# Side-chain swaps in a helical minibinder against tRNA-Val4

This site on the target, tRNA-Val4, mixes exposed aromatic and aliphatic side chains with amides and carboxylates. The chemical problem is to cover the nonpolar surface without paying too much to strip water from the polar groups beside it.

Target sequence: MKYTYEFFQGPFNLLMIKLPENISLVGEFLENDIQNSDGVFWLSRINKVLSDEIDSLKLCGNSCDLEIRNDFTNITHRYIEDENISCNIETDELKNLILVWVKEIEKHKK

The starting minibinder has 78 residues: MSRKQIIDLAIVVINNVAPVERMPPKKAIKRIKVGKKLIKRLEKLIEREEDEEIKKEGEELLKEVEEYLEEIEKKVKQ

Computed backbone of the complex, before any changes:
Amino acid sequence: MKYTYEFFQGPFNLLMIKLPENISLVGEFLENDIQNSDGVFWLSRINKVLSDEIDSLKLCGNSCDLEIRNDFTNITHRYIEDENISCNIETDELKNLILVWVKEIEKHKK
Amino acid sequence: MSRKQIIDLAIVVINNVAPVERMPPKKAIKRIKVGKKLIKRLEKLIEREEDEEIKKEGEELLKEVEEYLEEIEKKVKQ
Repeated sequence: MKYTYEFFQGPFNLLMIKLPENISLVGEFLENDIQNSDGVFWLSRINKVLSDEIDSLKLCGNSCDLEIRNDFTNITHRYIEDENISCNIETDELKNLILVWVKEIEKHKK
Repeated sequence: MSRKQIIDLAIVVINNVAPVERMPPKKAIKRIKVGKKLIKRLEKLIEREEDEEIKKEGEELLKEVEEYLEEIEKKVKQ
């Protein structure tokens, strides 16, 4: 796994994740758009692109818009109006981060 | 479904402002402004809710989120 991460507890007992600055928007996506069983939806769509079943997908979450391609995914935050409104991450690394997030959120909810 | 939508939007508000204590004041103020816009969306979502129990839960959650945003805004404007 290419990117380091650290989980921590946020306000209202919400799970939060610290990521390298250049992909901090992935943390925003995870925190806002993947709660409880949302991971199955996102992983299913990502896997279709990674397996070339679909060339690309554009998906909207609660706070982020994703353009998923086989090699890279662009994540754009709908509400942030500063220089960090979008980032690109390797799609396979995004999948890896979603997998660790889903495991941790399940433990956090217990 | 509608309960999930309300909770998800409340989480978006919370997460939008939670990092402001670690931000430069100018950036933090922008985040708080966005948070206030999102609160308006949350209010509208709750107003449209037809299930009275979900509506009550949403109003209680909204109050807590509003109080959190006010607390954070006070800290940033010190």

Its first helix lies across the middle of the site, its second meets target Y79 and I80, and its third reaches target P11 and F12. All structures and binding outcomes here are computed, and none has been checked by experiment. Each variant is made from, and compared with, the best design so far, called the current lead.

## N15F

Binder N15, in helix 1, hydrogen-bonds to target N32 and the backbone of target E31. With phenylalanine there, the modelled interface deteriorates. The ring touches target L14, M16, E31 and N32, but binder K4 loses its salt bridge to target D38, and binder V12 leaves target N32 and S63. The bulk probably displaces the helix.

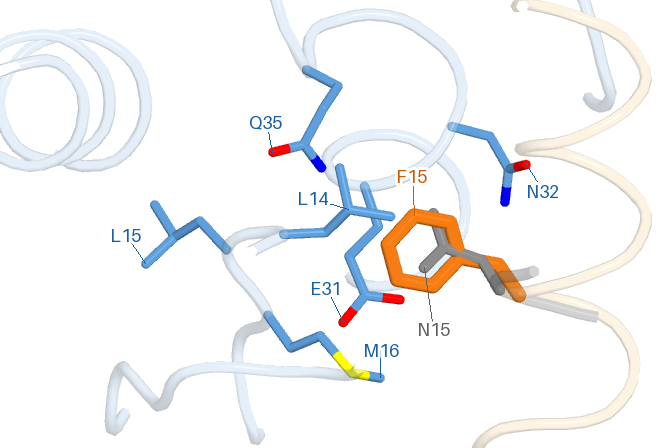
Binder swap N15F, with the old side chain gray, the new one orange, and target residues including L14, M16, E31 and N32 blue. Throughout, dashed lines are the polar contacts of just the one model drawn; only those that persist from model to model count as bonds in the text.

## R31H

In helix 2, binder R31 forms a salt bridge with target E28 and rests against target I80. The histidine variant is predicted to bind more weakly. H31 only grazes I80, and the bridge is gone, plausibly because histidine is shorter and mostly uncharged.

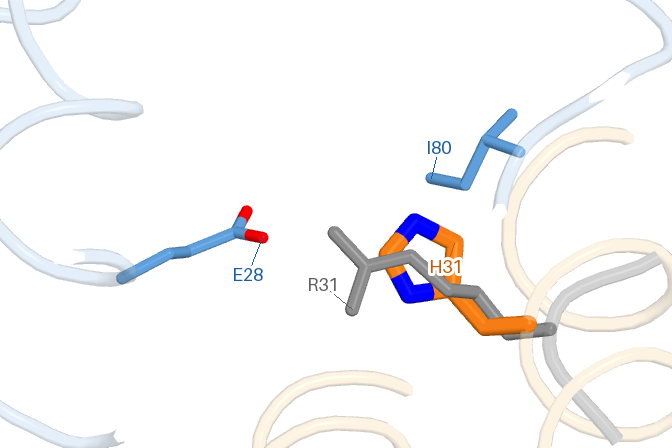
Binder swap R31H beside target E28 and I80.

## I11M and E64H

Binder I11, in helix 1, contacts target L14 and Q35, while binder E64, in helix 3, lies against target F12. Swapping them for methionine and histidine puts the variant far behind in the prediction. It has no reliable placement on the target, so contacts cannot explain the result, and neither swap can be blamed individually.

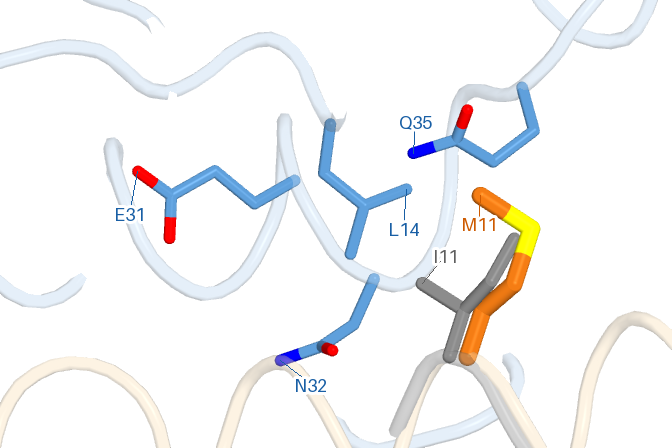
Binder swap I11M with target L14, E31, N32 and Q35.

## E64D

This swap shortens binder E64, next to target F12, by a methylene group. The prediction is essentially unchanged, and the starting design remains the current lead. Aspartate still reaches F12, suggesting that this contact does not need the full length of glutamate.

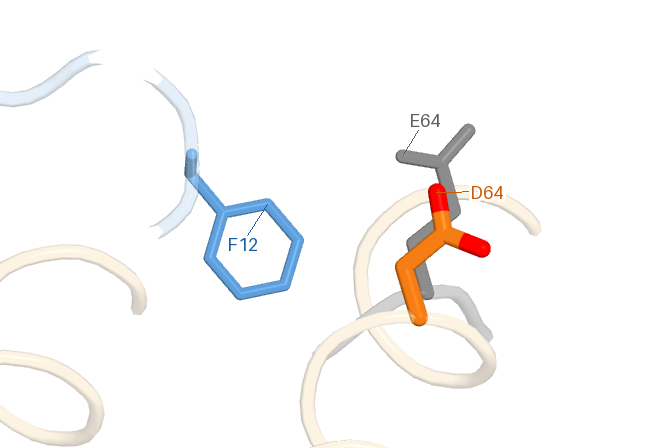
Binder swap E64D next to target F12.

## I14W

Binder I14, in helix 1, sits against the nonpolar patch of target P11, F12 and L14. Tryptophan is expected to reduce affinity sharply. No dependable bound arrangement emerges. Although the patch suits a hydrophobic partner, the indole may be too large to let the helix settle there.

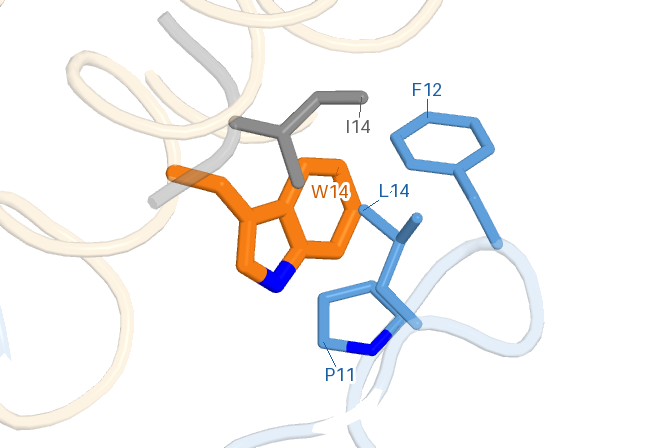
Binder swap I14W with target P11, F12 and L14.

## L38K

From helix 2, binder L38 leans on target Y79. The lysine variant underperforms in silico by a wide margin. K38 still touches Y79, but binder R31 loses contact with target I80. A charge beside the ring may be costly to desolvate, though the modest contact changes do not fully explain so large a drop.

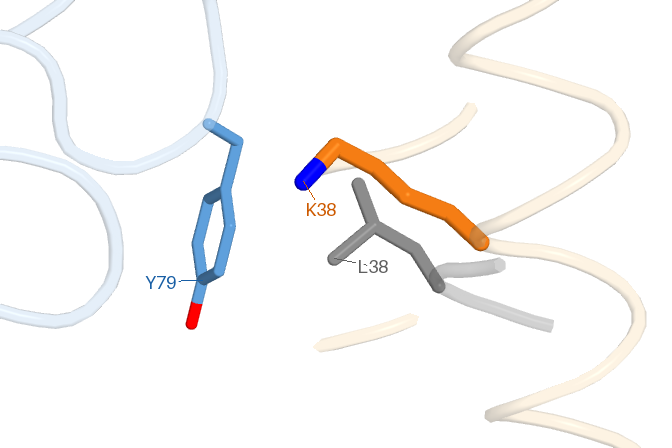
Binder swap L38K beside target Y79.

## K4Y, V12N and I14F

These swaps all fall in helix 1. Binder K4 pairs with target D38, binder V12 contacts target N32, N62, S63 and Y79, and binder I14 covers target P11, F12 and L14. The modelled interface deteriorates severely, with no trustworthy docking of the binder. A ring at position 14 may crowd the patch, as suspected for tryptophan, but the other swaps could matter as much.

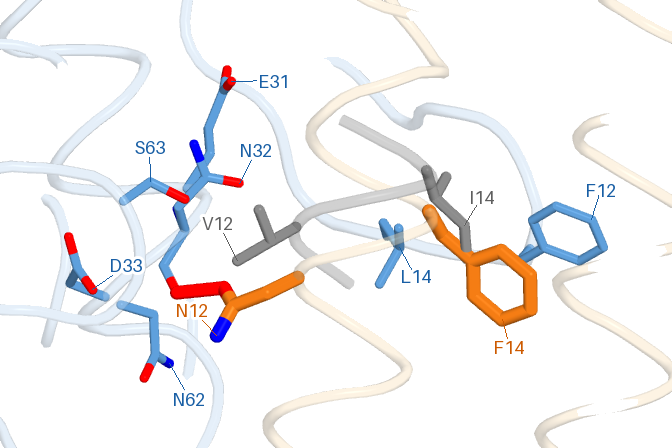
Binder swaps V12N and I14F among target residues including F12, L14, N32, N62 and S63.

## V12I and N16L

Binder V12 nestles among target N32, N62, S63 and Y79, whereas binder N16, a turn further along helix 1, has no lasting target contact. With isoleucine and leucine in their places, the variant comes out ahead in the prediction and becomes the current lead.

I12 keeps the same partners, and L16 reaches target I80. Added nonpolar contact seems to outweigh the loss of binder K4's salt bridge to target D38, binder I11's contact with target Q35 and binder R41's hydrogen bond to target Y79. Each swap's share is unknown.

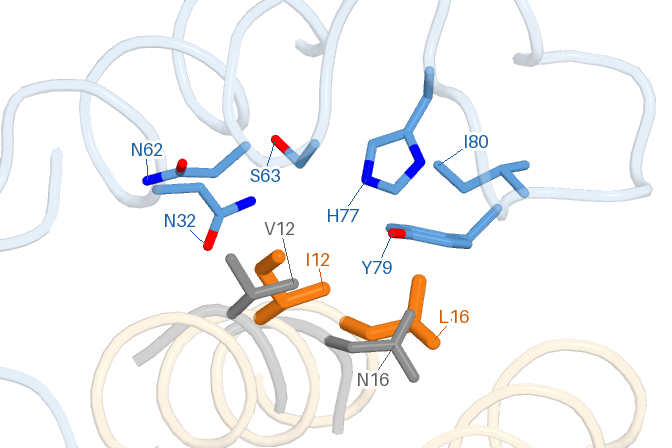
Binder swaps V12I and N16L with target N32, N62, S63, H77, Y79 and I80.

## N15V

In the current lead, binder N15 hydrogen-bonds to target N32. Valine is expected to enhance affinity, and the swap is carried forward. V15 gives up that bond and fits against target E28, E31 and N32. Set beside the phenylalanine result, obtained on the starting design, this suggests that compact shape matters more here than hydrogen bonding.

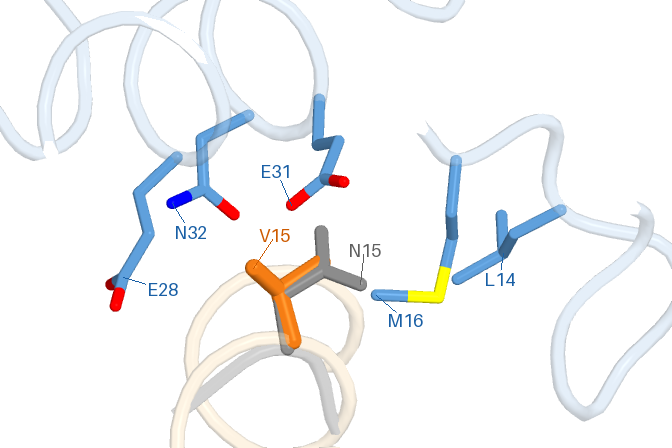
Binder swap N15V with target L14, M16, E28, E31 and N32.

## I14V

This swap trims a carbon from binder I14, which covers target P11, F12 and L14. The variant draws level in silico, so isoleucine stays. Valine keeps the same contacts, and the position appears to tolerate slight shrinkage much better than a large ring.

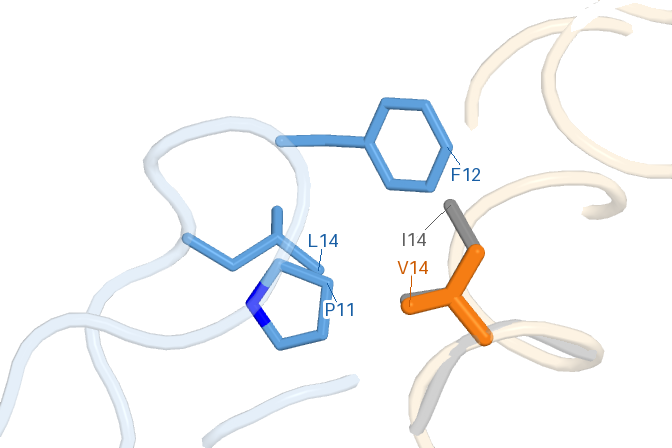
Binder swap I14V against target P11, F12 and L14.

## K27H

Binder K27, in helix 2, touches target D82 in the current lead. Histidine leaves predicted binding about the same and is not kept. H27 meets target E83, while binder K30 forms a salt bridge with target D82. That may offset the contacts lost between binder I12, A18 and V34 and target N32, M16 and E81, respectively.

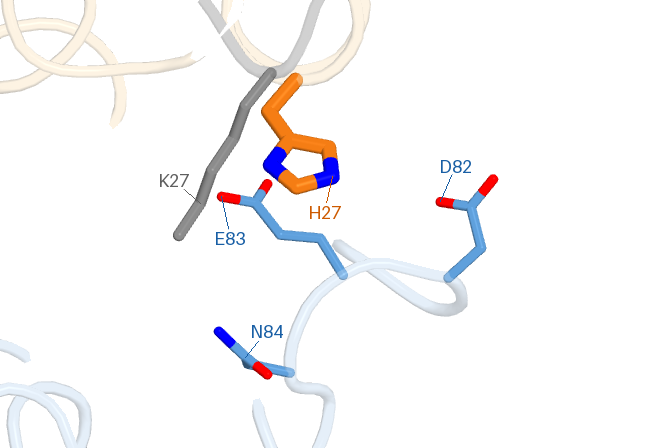
Binder swap K27H near target D82, E83 and N84.

## V65W

Binder V65, in helix 3, only brushes target F12. With tryptophan, the design is predicted to bind far more weakly. W65 makes fuller contact with F12, but binder I12 parts from target N32. The large ring may disturb how the helices sit on the target, though the contacts alone leave the size of the penalty unexplained.

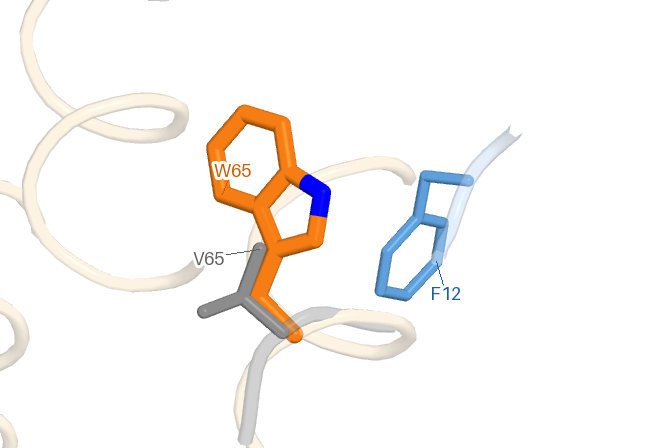
Binder swap V65W beside target F12.

## I11L

Binder I11 now rests on target L14. Changing it to its isomer leucine makes little difference in the prediction, and the current lead stands. L11 touches target L14 and N32, and binder D8 gains a backbone hydrogen bond with target N62, while binder I12 loses N32. These changes may roughly cancel.

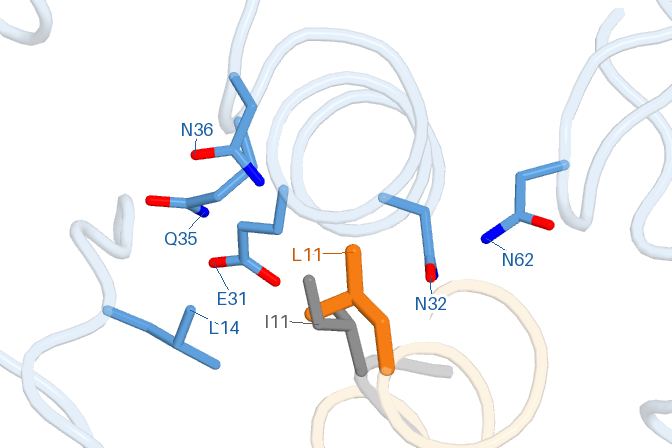
Binder swap I11L among target residues including L14, N32, Q35 and N62.

## P19L

Binder P19, in helix 1, makes no persistent contact with the target. With leucine, the modelled interface improves, and this variant becomes the current lead. L19 reaches target F8 and binder I11 regains target Q35, although binder V34 loses target E81. Leucine probably helps by extending the nonpolar face, and it also supplies the backbone NH that proline lacks, which may steady the helix.

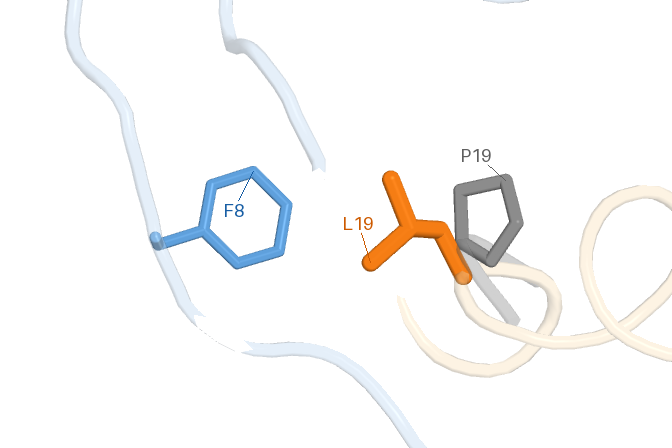
Binder swap P19L with target F8.

## R22K

Further along helix 1, binder R22 has no regular partner on the target. The lysine variant performs about equally in silico and is set aside. K22 finds no partner either, so a swap that preserves charge presumably has little to disturb.

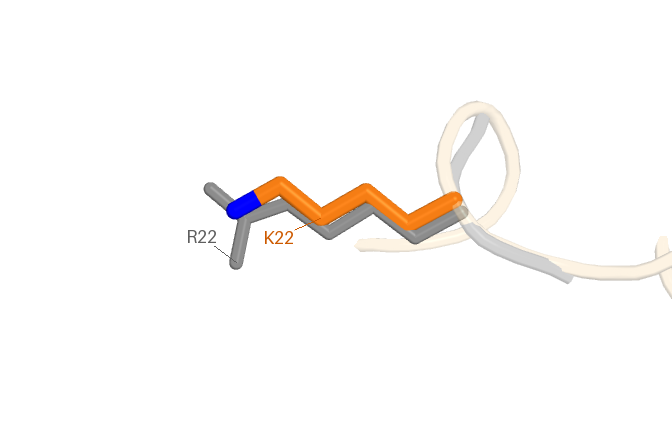
Binder swap R22K, with no target residue close enough to be drawn.

## M1G, V20A and V65I

Binder M1, in the terminal loop, and V20, in helix 1, lack stable target contacts, while binder V65 skims target F12. With glycine, alanine and isoleucine in these places, the variant outperforms the current lead in silico, and all three swaps are kept.

G1 and A20 still have no steady partners. Binder I65 now settles against target F12, as does binder L61, and binder L19 moves from target F8 to target M16 and E28. Isoleucine may fill a gap that tryptophan overfills, but its contribution cannot be separated from those of the other swaps.

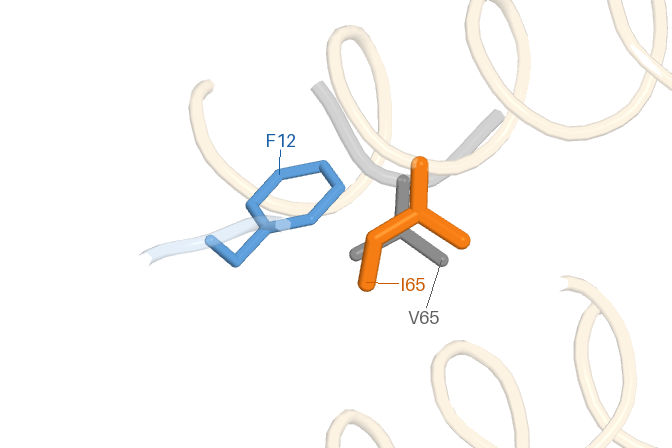
Binder swap V65I next to target F12.

## The resulting design

The last variant is the best overall. It carries M1G, V12I, N15V, N16L, P19L, V20A and V65I, its interface is confidently modelled, and it is predicted to bind far more tightly than the starting design.

Final sequence: GSRKQIIDLAIIVIVLVALAERMPPKKAIKRIKVGKKLIKRLEKLIEREEDEEIKKEGEELLKEIEEYLEEIEKKVKQ

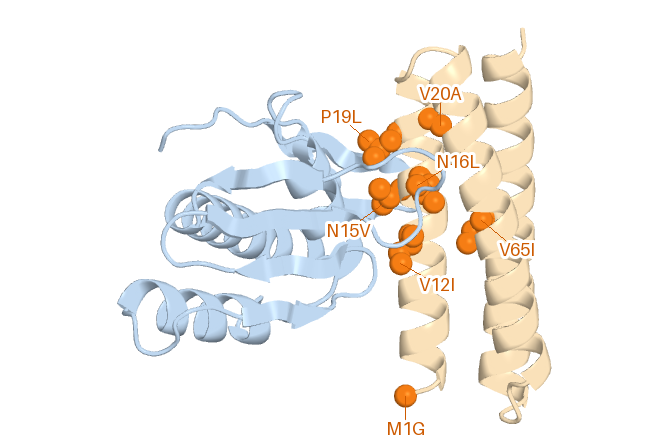
The whole final complex, with the target pale blue, the binder pale orange and the side chains that differ from the start as orange spheres.

## What this target wants from a binder

The predictions favor small to medium aliphatic side chains along helix 1. Binder I11, I14, A18 and L19 together cover target P11, F12, L14 and M16, while binder I12 and V15 fit the more polar surface around target N32. Valine at 15 and leucine at 19 have the clearest support, since each helps as a lone swap.

On either side, the models favor covering the target's aromatic rings. Binder L61, E64, I65 and Y68 surround target F12, and binder V34 and L38 give target Y79 nonpolar partners. Polar links complete the interface: binder R31 and K37 form salt bridges with target E28 and E81, respectively, and binder D8 hydrogen-bonds to target N62.

Conservative swaps at binder positions 11, 14, 22 and 64 appear neutral, as does histidine at 27. The predictions argue against large aromatics at 14, 15 and 65, lysine at 38, and trading the long, charged arginine at 31 for histidine. They favor modest side chains that fit the available space, even where a larger one would touch more of the target.